A nanobody against a DUF2917 family protein

We begin with a nanobody that sits with all three of its binding loops, the CDRs, against several strands and an acidic loop of a DUF2917 family protein from Betaproteobacteria.

The target sequence: MSTCREMTLRDGEILSLSHARGREITVLAGRLWITEEASNDDVWLEAGQHANLSGDGLAVIESVGASCVEIH

The starting nanobody: QVQLVESGGGLVQPGGSLRLSCAASGIISRILRMGWYRQAPGKQRELVARSKKGGNANYADSVKGRFTISRDNDKSTVYLQMNSLKPEDTAVYYCNILYVDAYTEDAAISWGQGTQVTVSS

Predicted structure:
């Protein structure tokens, strides 16, 4: 992650997104574990993958290891 | 700040059973997910079982069919029932919750200190 120009997350760091529906998460490096309060299943993203958040309400993004992420 | 206390670990023979408990205390608005992890010596910590609010559970392939996660309705306690234990299940077991703090309304993760499970003849 030495040259991440987007958002860098440390191992175990979390971000919370209110009103998450419609946001897109892209992993440029590392791995994310995403929990949406409105969903029964979590999403796991590896580097190069993306996900669109579909639930109303709170989404929590957890970094597993260090990560570089892009949120739209 | 939420504190988690695991209990129920110990020494058991192959084929035996143990029930782990994880009790949460503190000011919690709501729990978003609960999980059990394990770490064997020289290995990375791995997710073993996860439960979300609403009761859905997922398991690592290595424990599926042998381990069951459950929750006590009245005590903010989560359990891991471990049946048909094998030597490769030997590890320190940790519980973890993702929750919303009742005071700040921020999401946070809390970890327990761990409980040792040893499966050996």
């Amino acid at each position: 992650m030495s040259t991440c120009r987007e958002m860098t997350l440390r191992d175990g760091e979390i971000l919370s997104l209110s009103h998450a529906r419609g946001r897109e998460i892209t992993v440029l490096a590392g791995r994310l574990w995403i929990t949406e309060e409105a969903s029964n299943d979590d999403v796991w993203l590896e580097a190069g993958q993306h996900a669109n958040l579909s639930g109303d309400g709170l989404a929590v993004i957890e970094s597993v290891g260090a990560s570089c992420v892009e949120i739209h | 700040q939420v504190q988690l206390v695991e209990s129920g670990g110990g020494l058991v023979q192959p084929g035996g059973s143990l029930r782990l408990s994880c009790a949460a205390s503190g000011i919690i608005s709501r729990i978003l997910r609960m999980g059990w992890y394990r770490q064997a010596p020289g290995k990375q910590r791995e997710l073993v079982a996860r439960s979300k609010k609403g009761g859905n559970a997922n398991y690592a392939d290595s424990v599926k069919g042998r381990f069951t996660i459950s929750r006590d309705n009245d005590k903010s306690t989560v359990y891991l029932q471990m049946n048909s234990l094998k030597p490769e299940d030997t590890a320190v077991y940790y519980c973890n919750i993702l929750y919303v703090d009742a005071y700040t309304e921020d999401a946070a993760i809390s970890w327990g200190q761990g409980t040792q499970v040893t499966v050996s003849s």

Every structure and every effect on binding here is a computational prediction, not a measurement. Residues are numbered sequentially along each chain.

In CDR1, Arg30 forms a salt bridge with target Glu37, which Leu32 also touches. Binder Arg33 lies against target Trp33, hydrogen bonds to Thr35 and pairs with Glu62. Framework Leu47 and CDR2 Arg50 rest on that same tryptophan. Arg50 and Lys52 both pair with target Asp42, while Lys52 also bonds to the backbone of target Glu36 and Ser39 and joins binder Asn56 against target Asn40. In CDR3, Leu98 covers target Thr35 and Val60, Ala107 meets Val60 too, and Ile109 meets target Ile14.

Each candidate makes three swaps in the baseline, the best binder so far, so its outcome belongs to the three together.

The first candidate changes Arg33 to Val, Asn58 to Lys and Leu98 to His, and scores far below the baseline. No reliable pose emerges, so we can only reason from the old contacts. Valine cannot reproduce the arginine's bonds to target Thr35 and Glu62, and histidine is a more polar partner for target Val60 than leucine. Binder Asn58 has no lasting contact to lose.

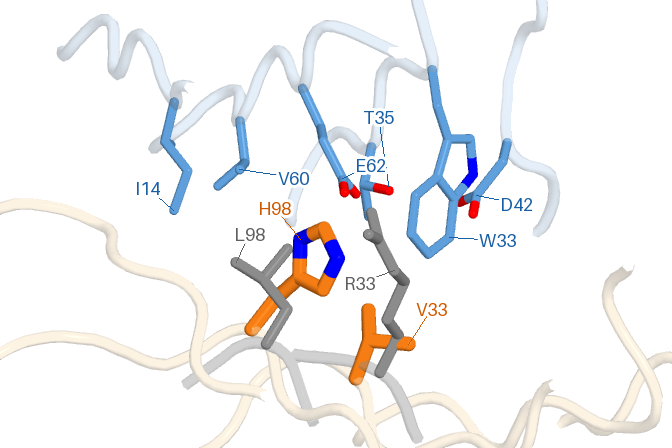
Binder Leu98 to His and Arg33 to Val near target Trp33, Thr35, Val60 and Glu62, with old side chains gray, new ones orange and target residues blue. Only one of the repeated predictions is pictured each time, with dashes for its possible hydrogen bonds; a bond that most other predictions lack is treated as absent in the text.

With Leu32 to Asn, Arg33 to Glu and Arg50 to Tyr, predicted affinity falls sharply. The binder's placement is uncertain, but the arginines that pair with target Glu62 and Asp42 are gone. A glutamate at binder position 33 would probably repel the acid that arginine attracts.

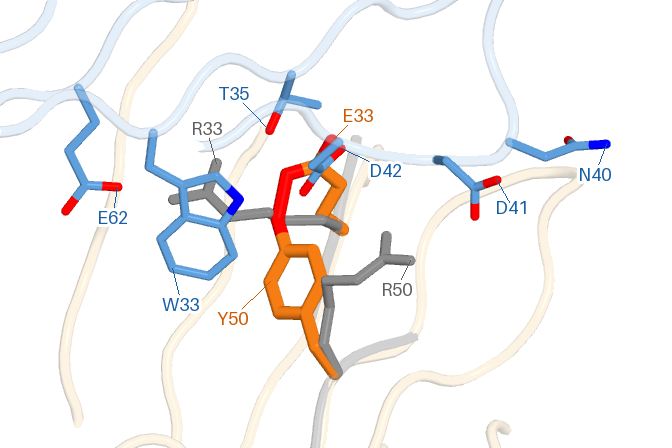
Binder Arg33 to Glu and Arg50 to Tyr, laid onto the earlier pose, with target Trp33, Asp42 and Glu62.

Next come Leu32 to Pro, Arg33 to Tyr and Leu98 to Ile, which are predicted to impair binding. The binder shifts. Tyr33 abandons the arginine's partners, bonding to the backbone of target Glu37 and leaning on target Leu58 and Val60. Pro32 touches target Glu37 and Leu58, and Ile98 keeps only Val60. Binder Tyr37 and Arg50 take over target Glu62, which may soften the loss, but Lys52 gives up its salt bridge to target Asp42.

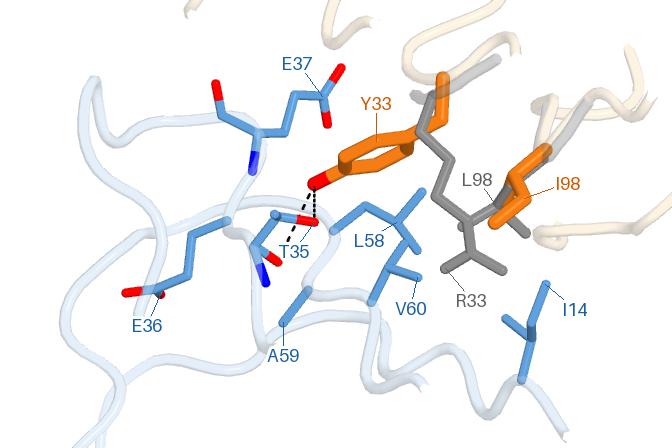
Binder Arg33 to Tyr and Leu98 to Ile near target Glu37, Leu58 and Val60, with the old binder laid onto the new pose.

Swapping Leu32 to Val, Arg50 to Gln and Asn58 to Gly gives a candidate that scores below the baseline. Gln50 stays against target Trp33 and hydrogen bonds to it, but has no charge to offer Asp42. The shorter Val32 only grazes target Thr35 and Glu37, Leu98 loses hold of Thr35, and binder position 58 still has no stable partner. A neutral hydrogen bond apparently does not cover these losses.

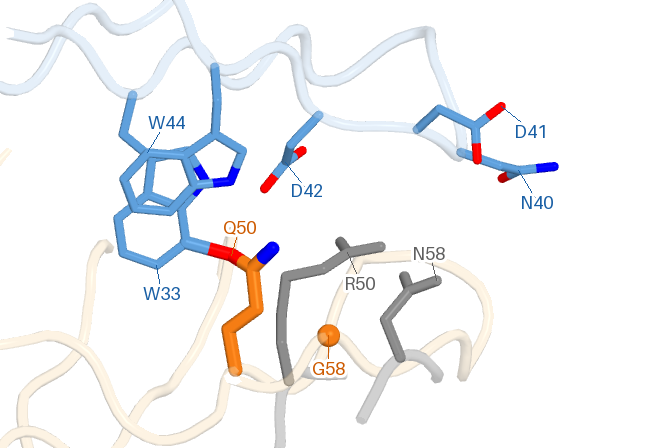
Binder Arg50 to Gln and Asn58 to Gly, with target Trp33, Asp42 and Trp44.

The combination of Arg33 to Tyr, Leu98 to Gln and Ala107 to His is predicted to impair binding severely. Its new contacts cannot be placed with confidence. The likely trouble is that it removes the charge facing target Glu62 while turning both nonpolar partners of target Val60 into polar ones.

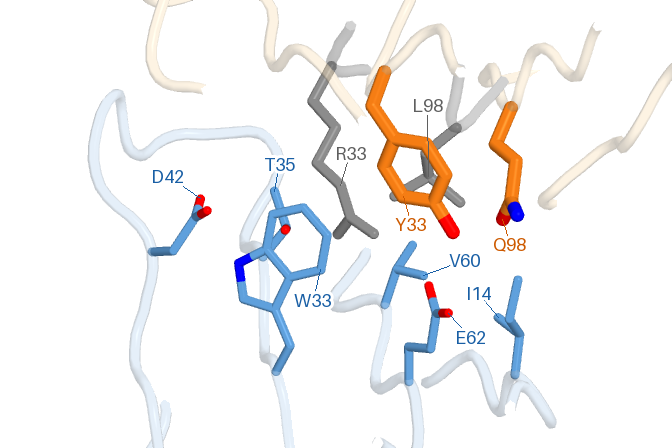
Binder Arg33 to Tyr and Leu98 to Gln, with target Thr35, Val60 and Glu62.

Now take Arg30 to Tyr, Leu32 to Gln and Arg50 to Ile. This candidate scores far below the baseline and finds no dependable pose. Neither tyrosine nor isoleucine can replace the salt bridges to target Glu37 and Asp42, and keeping Arg33 seems insufficient to hold the binder in place.

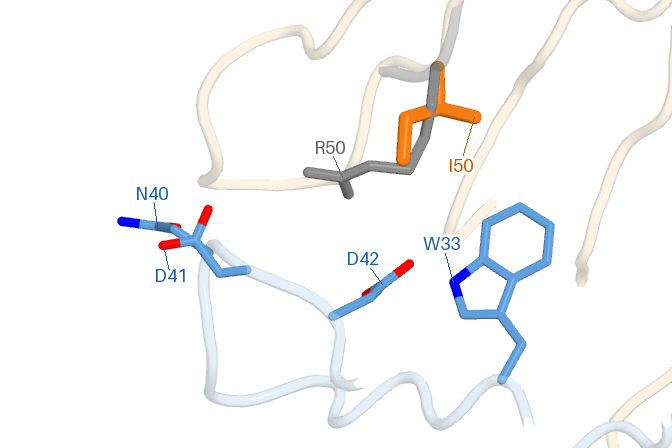
Binder Arg50 to Ile, laid onto the earlier pose, with target Trp33, Asp41 and Asp42.

When we change Arg33 to Asn, Lys52 to Ser and Ala108 to Pro, predicted affinity falls a long way. Asn33 only brushes target Thr35, Val60 and Glu62. Ser52 touches target Trp33 and hydrogen bonds to Asp42, but lacks the lysine's salt bridge and backbone bonds, and Pro108 loses a faint touch on target Ile14. In the shifted pose, binder Arg50 finds target Glu62 and binder Lys53 finds the target loop's backbone, apparently without making up for the lost reach and charge.

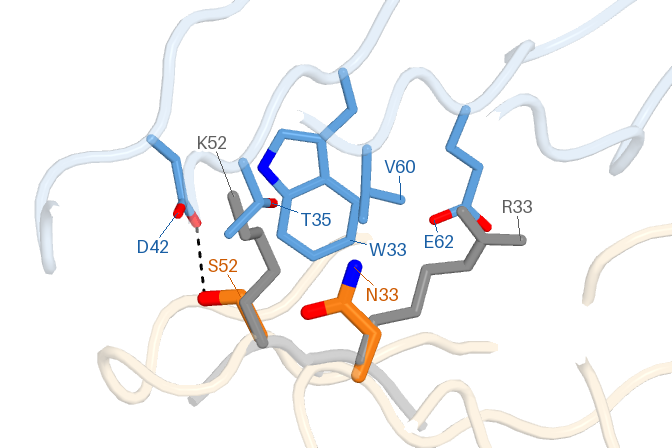
Binder Lys52 to Ser and Arg33 to Asn near target Trp33, Asp42 and Glu62, with the old binder laid onto the new pose.

A candidate changing Arg30 to Lys, Lys52 to Tyr and Leu98 to Tyr scores far below the baseline. It docks differently. Lys30 trades the salt bridge for backbone bonds at target Glu37 and Ser39. Tyr52 leaves the acidic loop for target Trp33, Trp44 and Glu62, while Tyr98 lies on target Ile14 and Val60 and bonds to Ser16. These contacts alone do not explain the drop.

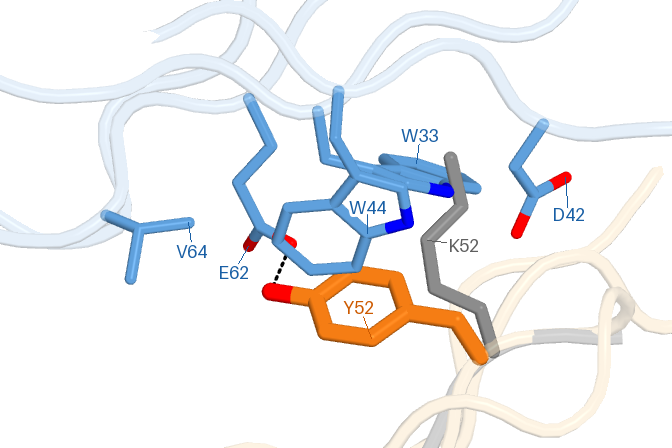
Binder Lys52 to Tyr near target Trp33, Trp44 and Glu62, with the old binder laid onto the new pose.

Together, Leu32 to Met, Leu98 to Met and Ala107 to Arg are predicted to impair binding greatly. Every original charged residue remains, yet no trustworthy pose results. Perhaps a long, charged arginine fits poorly where alanine meets target Val60, or flexible methionines pack less neatly than the leucines.

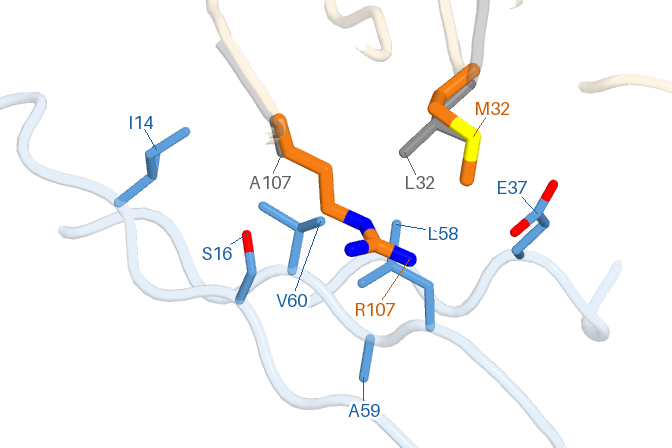
Binder Leu32 to Met and Ala107 to Arg, laid onto the earlier pose, with target Ile14, Glu37 and Val60.

With Arg30 to Asn, Arg33 to Leu and Ala108 to Tyr, the binder scores far below the baseline. Asn30 and Tyr108 find no stable partner, and Leu33 merely skims target Thr35 and Glu36. The pose moves, with binder Arg45 picking up target Glu62 while Leu47 and Arg50 leave target Trp33. The two replaced arginines may help set the binder's orientation.

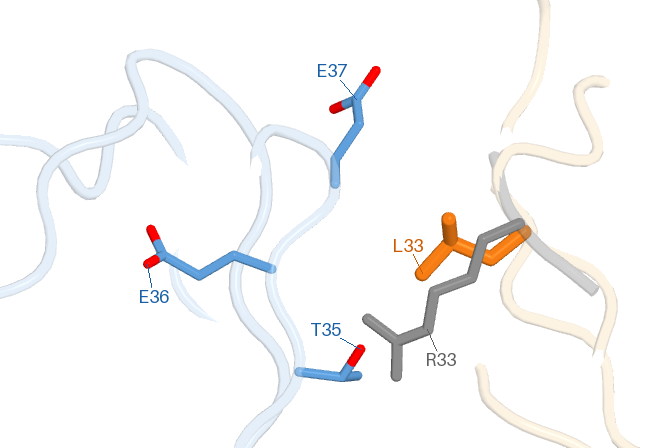
Binder Arg33 to Leu near target Thr35, Glu36 and Glu37, with the old binder laid onto the new pose.

For Leu32 to Tyr, Leu98 to Glu and Ala107 to Val, predicted affinity falls steeply. The pose is unresolved. In the old arrangement, Glu98 would press a negative charge against target Thr35 and Val60 on an already acidic surface, and the other two swaps would add bulk at existing contacts. Either could be costly.

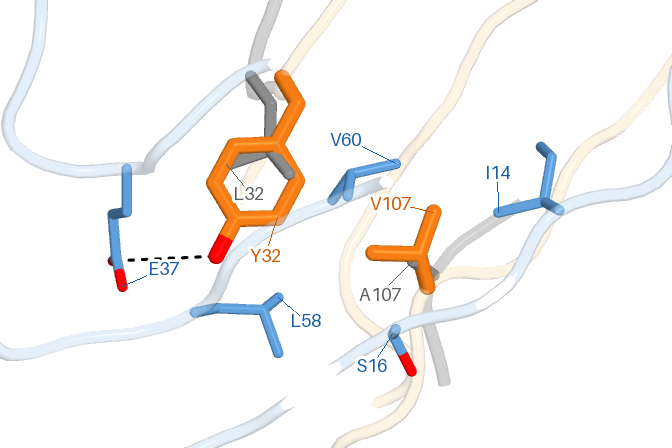
Binder Leu32 to Tyr and Ala107 to Val, with target Ile14, Glu37 and Val60.

Changing Leu32 to Gln, Arg33 to Ile and Arg50 to Glu is predicted to impair binding badly, so the starting design remains the baseline. The docking is unreliable, but isoleucine cannot pair with target Glu62, and Glu50 would probably repel target Asp42.

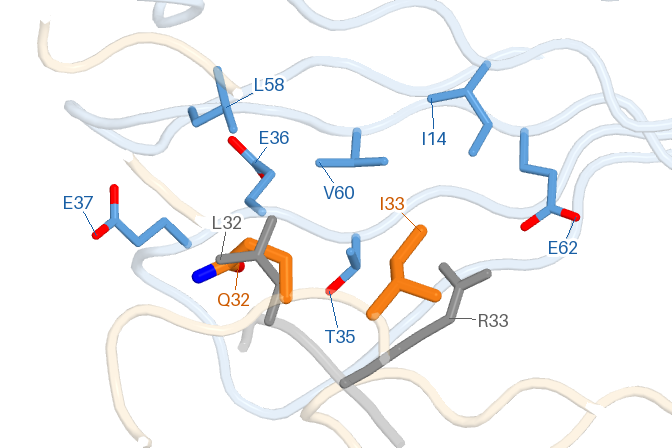
Binder Leu32 to Gln and Arg33 to Ile, with target Thr35, Glu37 and Glu62.

Next come Lys52 to Arg, Gly54 to Ser and Asp101 to Ser, and predicted affinity rises. Arg52 preserves the salt bridge to target Asp42 and the backbone bonds to Glu36 and Ser39. Ser54 hydrogen bonds to target Asn40, where glycine has no partner. Binder position 101 makes no lasting contact either way, though shedding a negative charge may suit this acidic target. All three swaps enter the baseline.

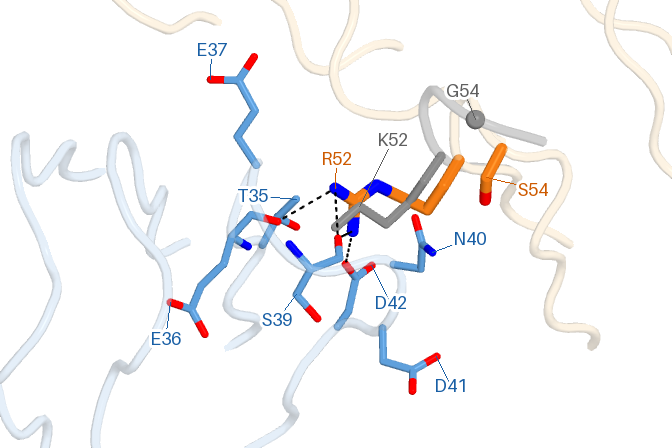
Binder Lys52 to Arg and Gly54 to Ser, with target Glu36, Ser39, Asn40 and Asp42.

Swapping Arg52 to Ser, Ala108 to Pro and Ile109 to Trp gives a candidate that scores far below the baseline. Ser52 touches target Trp33 and hydrogen bonds to Asp42, but seems too short to hold the loop backbone. Pro108 leaves target Ile14, while Trp109 keeps Ile14 but loses Glu62. The binder shifts, and its Arg30 and Arg50 lose their salt bridges to target Glu37 and Asp42.

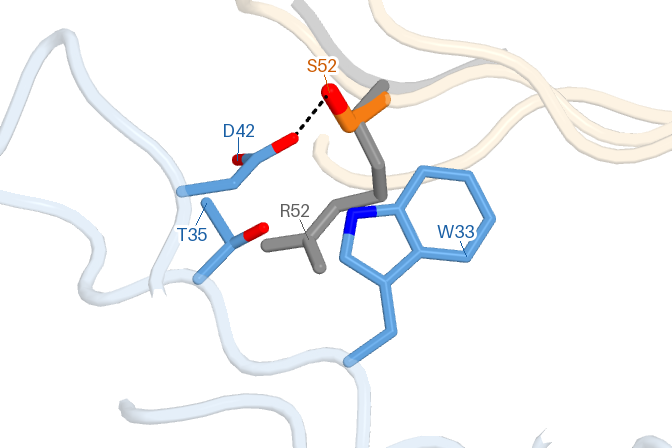
Binder Arg52 to Ser near target Trp33, Thr35 and Asp42, with the old binder laid onto the new pose.

Together, Asn58 to Tyr, Glu105 to Asp and Ala108 to Ser are predicted to improve binding, and all are carried forward. Their own contacts do not explain why, since binder positions 58 and 105 still have no stable partner and 108 still only grazes target Ile14. The benefit may be indirect. Binder Leu47 now reaches target Trp44, and target Asp41 trades a hydrogen bond from binder Asn56 for a salt bridge with Arg50 and a backbone bond from Arg52.

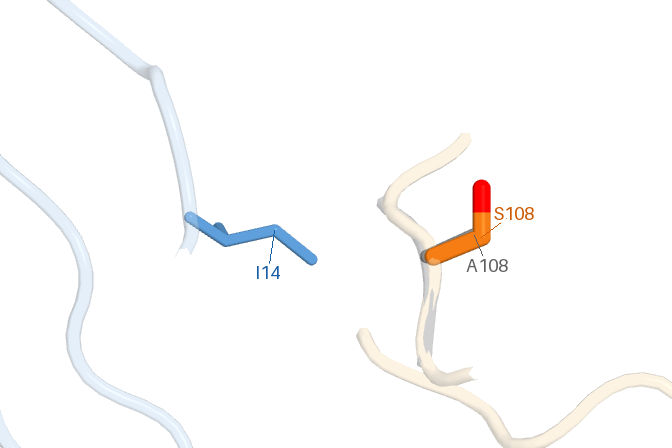
Binder Ala108 to Ser, with target Ile14.

When we change Arg30 to Lys, Ser54 to Pro and Ile109 to Val, predicted affinity falls sharply. Lys30 still pairs with target Glu37 but no longer packs against it. Pro54 loses the bond to target Asn40, and the shorter Val109 keeps target Ile14 but not Glu62. Binder Arg33, Leu47 and Arg50 also lose target Trp33, Trp44 and Asp41 respectively, so several small losses may add up.

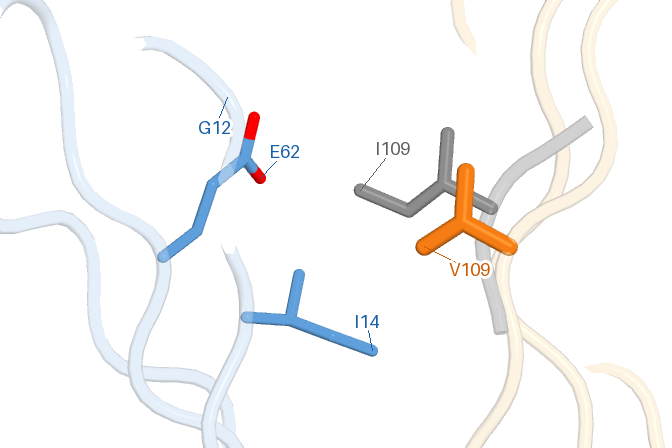
Binder Ile109 to Val, with target Gly12, Ile14 and Glu62.

The best design therefore carries Lys52 to Arg, Gly54 to Ser, Asn58 to Tyr, Asp101 to Ser, Glu105 to Asp and Ala108 to Ser. It scores far above the start, with a confidently predicted interface.

Its sequence: QVQLVESGGGLVQPGGSLRLSCAASGIISRILRMGWYRQAPGKQRELVARSRKSGNAYYADSVKGRFTISRDNDKSTVYLQMNSLKPEDTAVYYCNILYVSAYTDDASISWGQGTQVTVSS

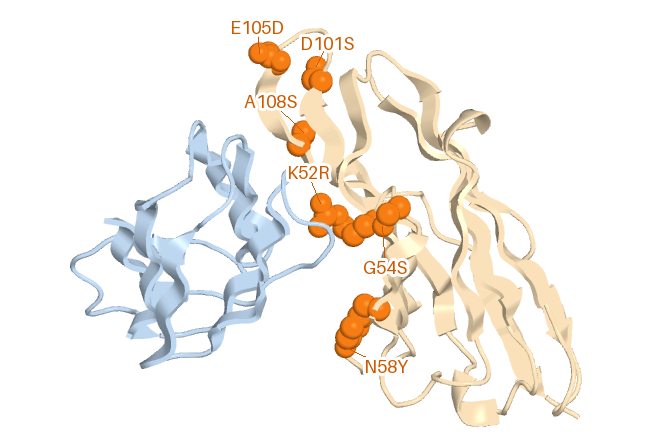
The final complex, with the target pale blue, the binder pale orange and side chains that differ from the start as orange spheres.

So what does this target want? The predictions favor long, positive side chains facing its acids, with binder Arg30 on target Glu37, Arg33 on Glu62, and Arg50 and Arg52 on the loop around Asp41 and Asp42. They favor small hydrogen bonding residues, binder Ser54 and Asn56, beside target Asn40. Aliphatic side chains complete the interface, with binder Leu32 and Leu98 over the patch at target Thr35 and Val60, Leu47 on the two tryptophans, and Ile109 on Ile14. Although no swap is tested alone, the predictions argue against removing or reversing those positive charges, placing polar or charged groups against target Val60, and resizing the side chains that already fit.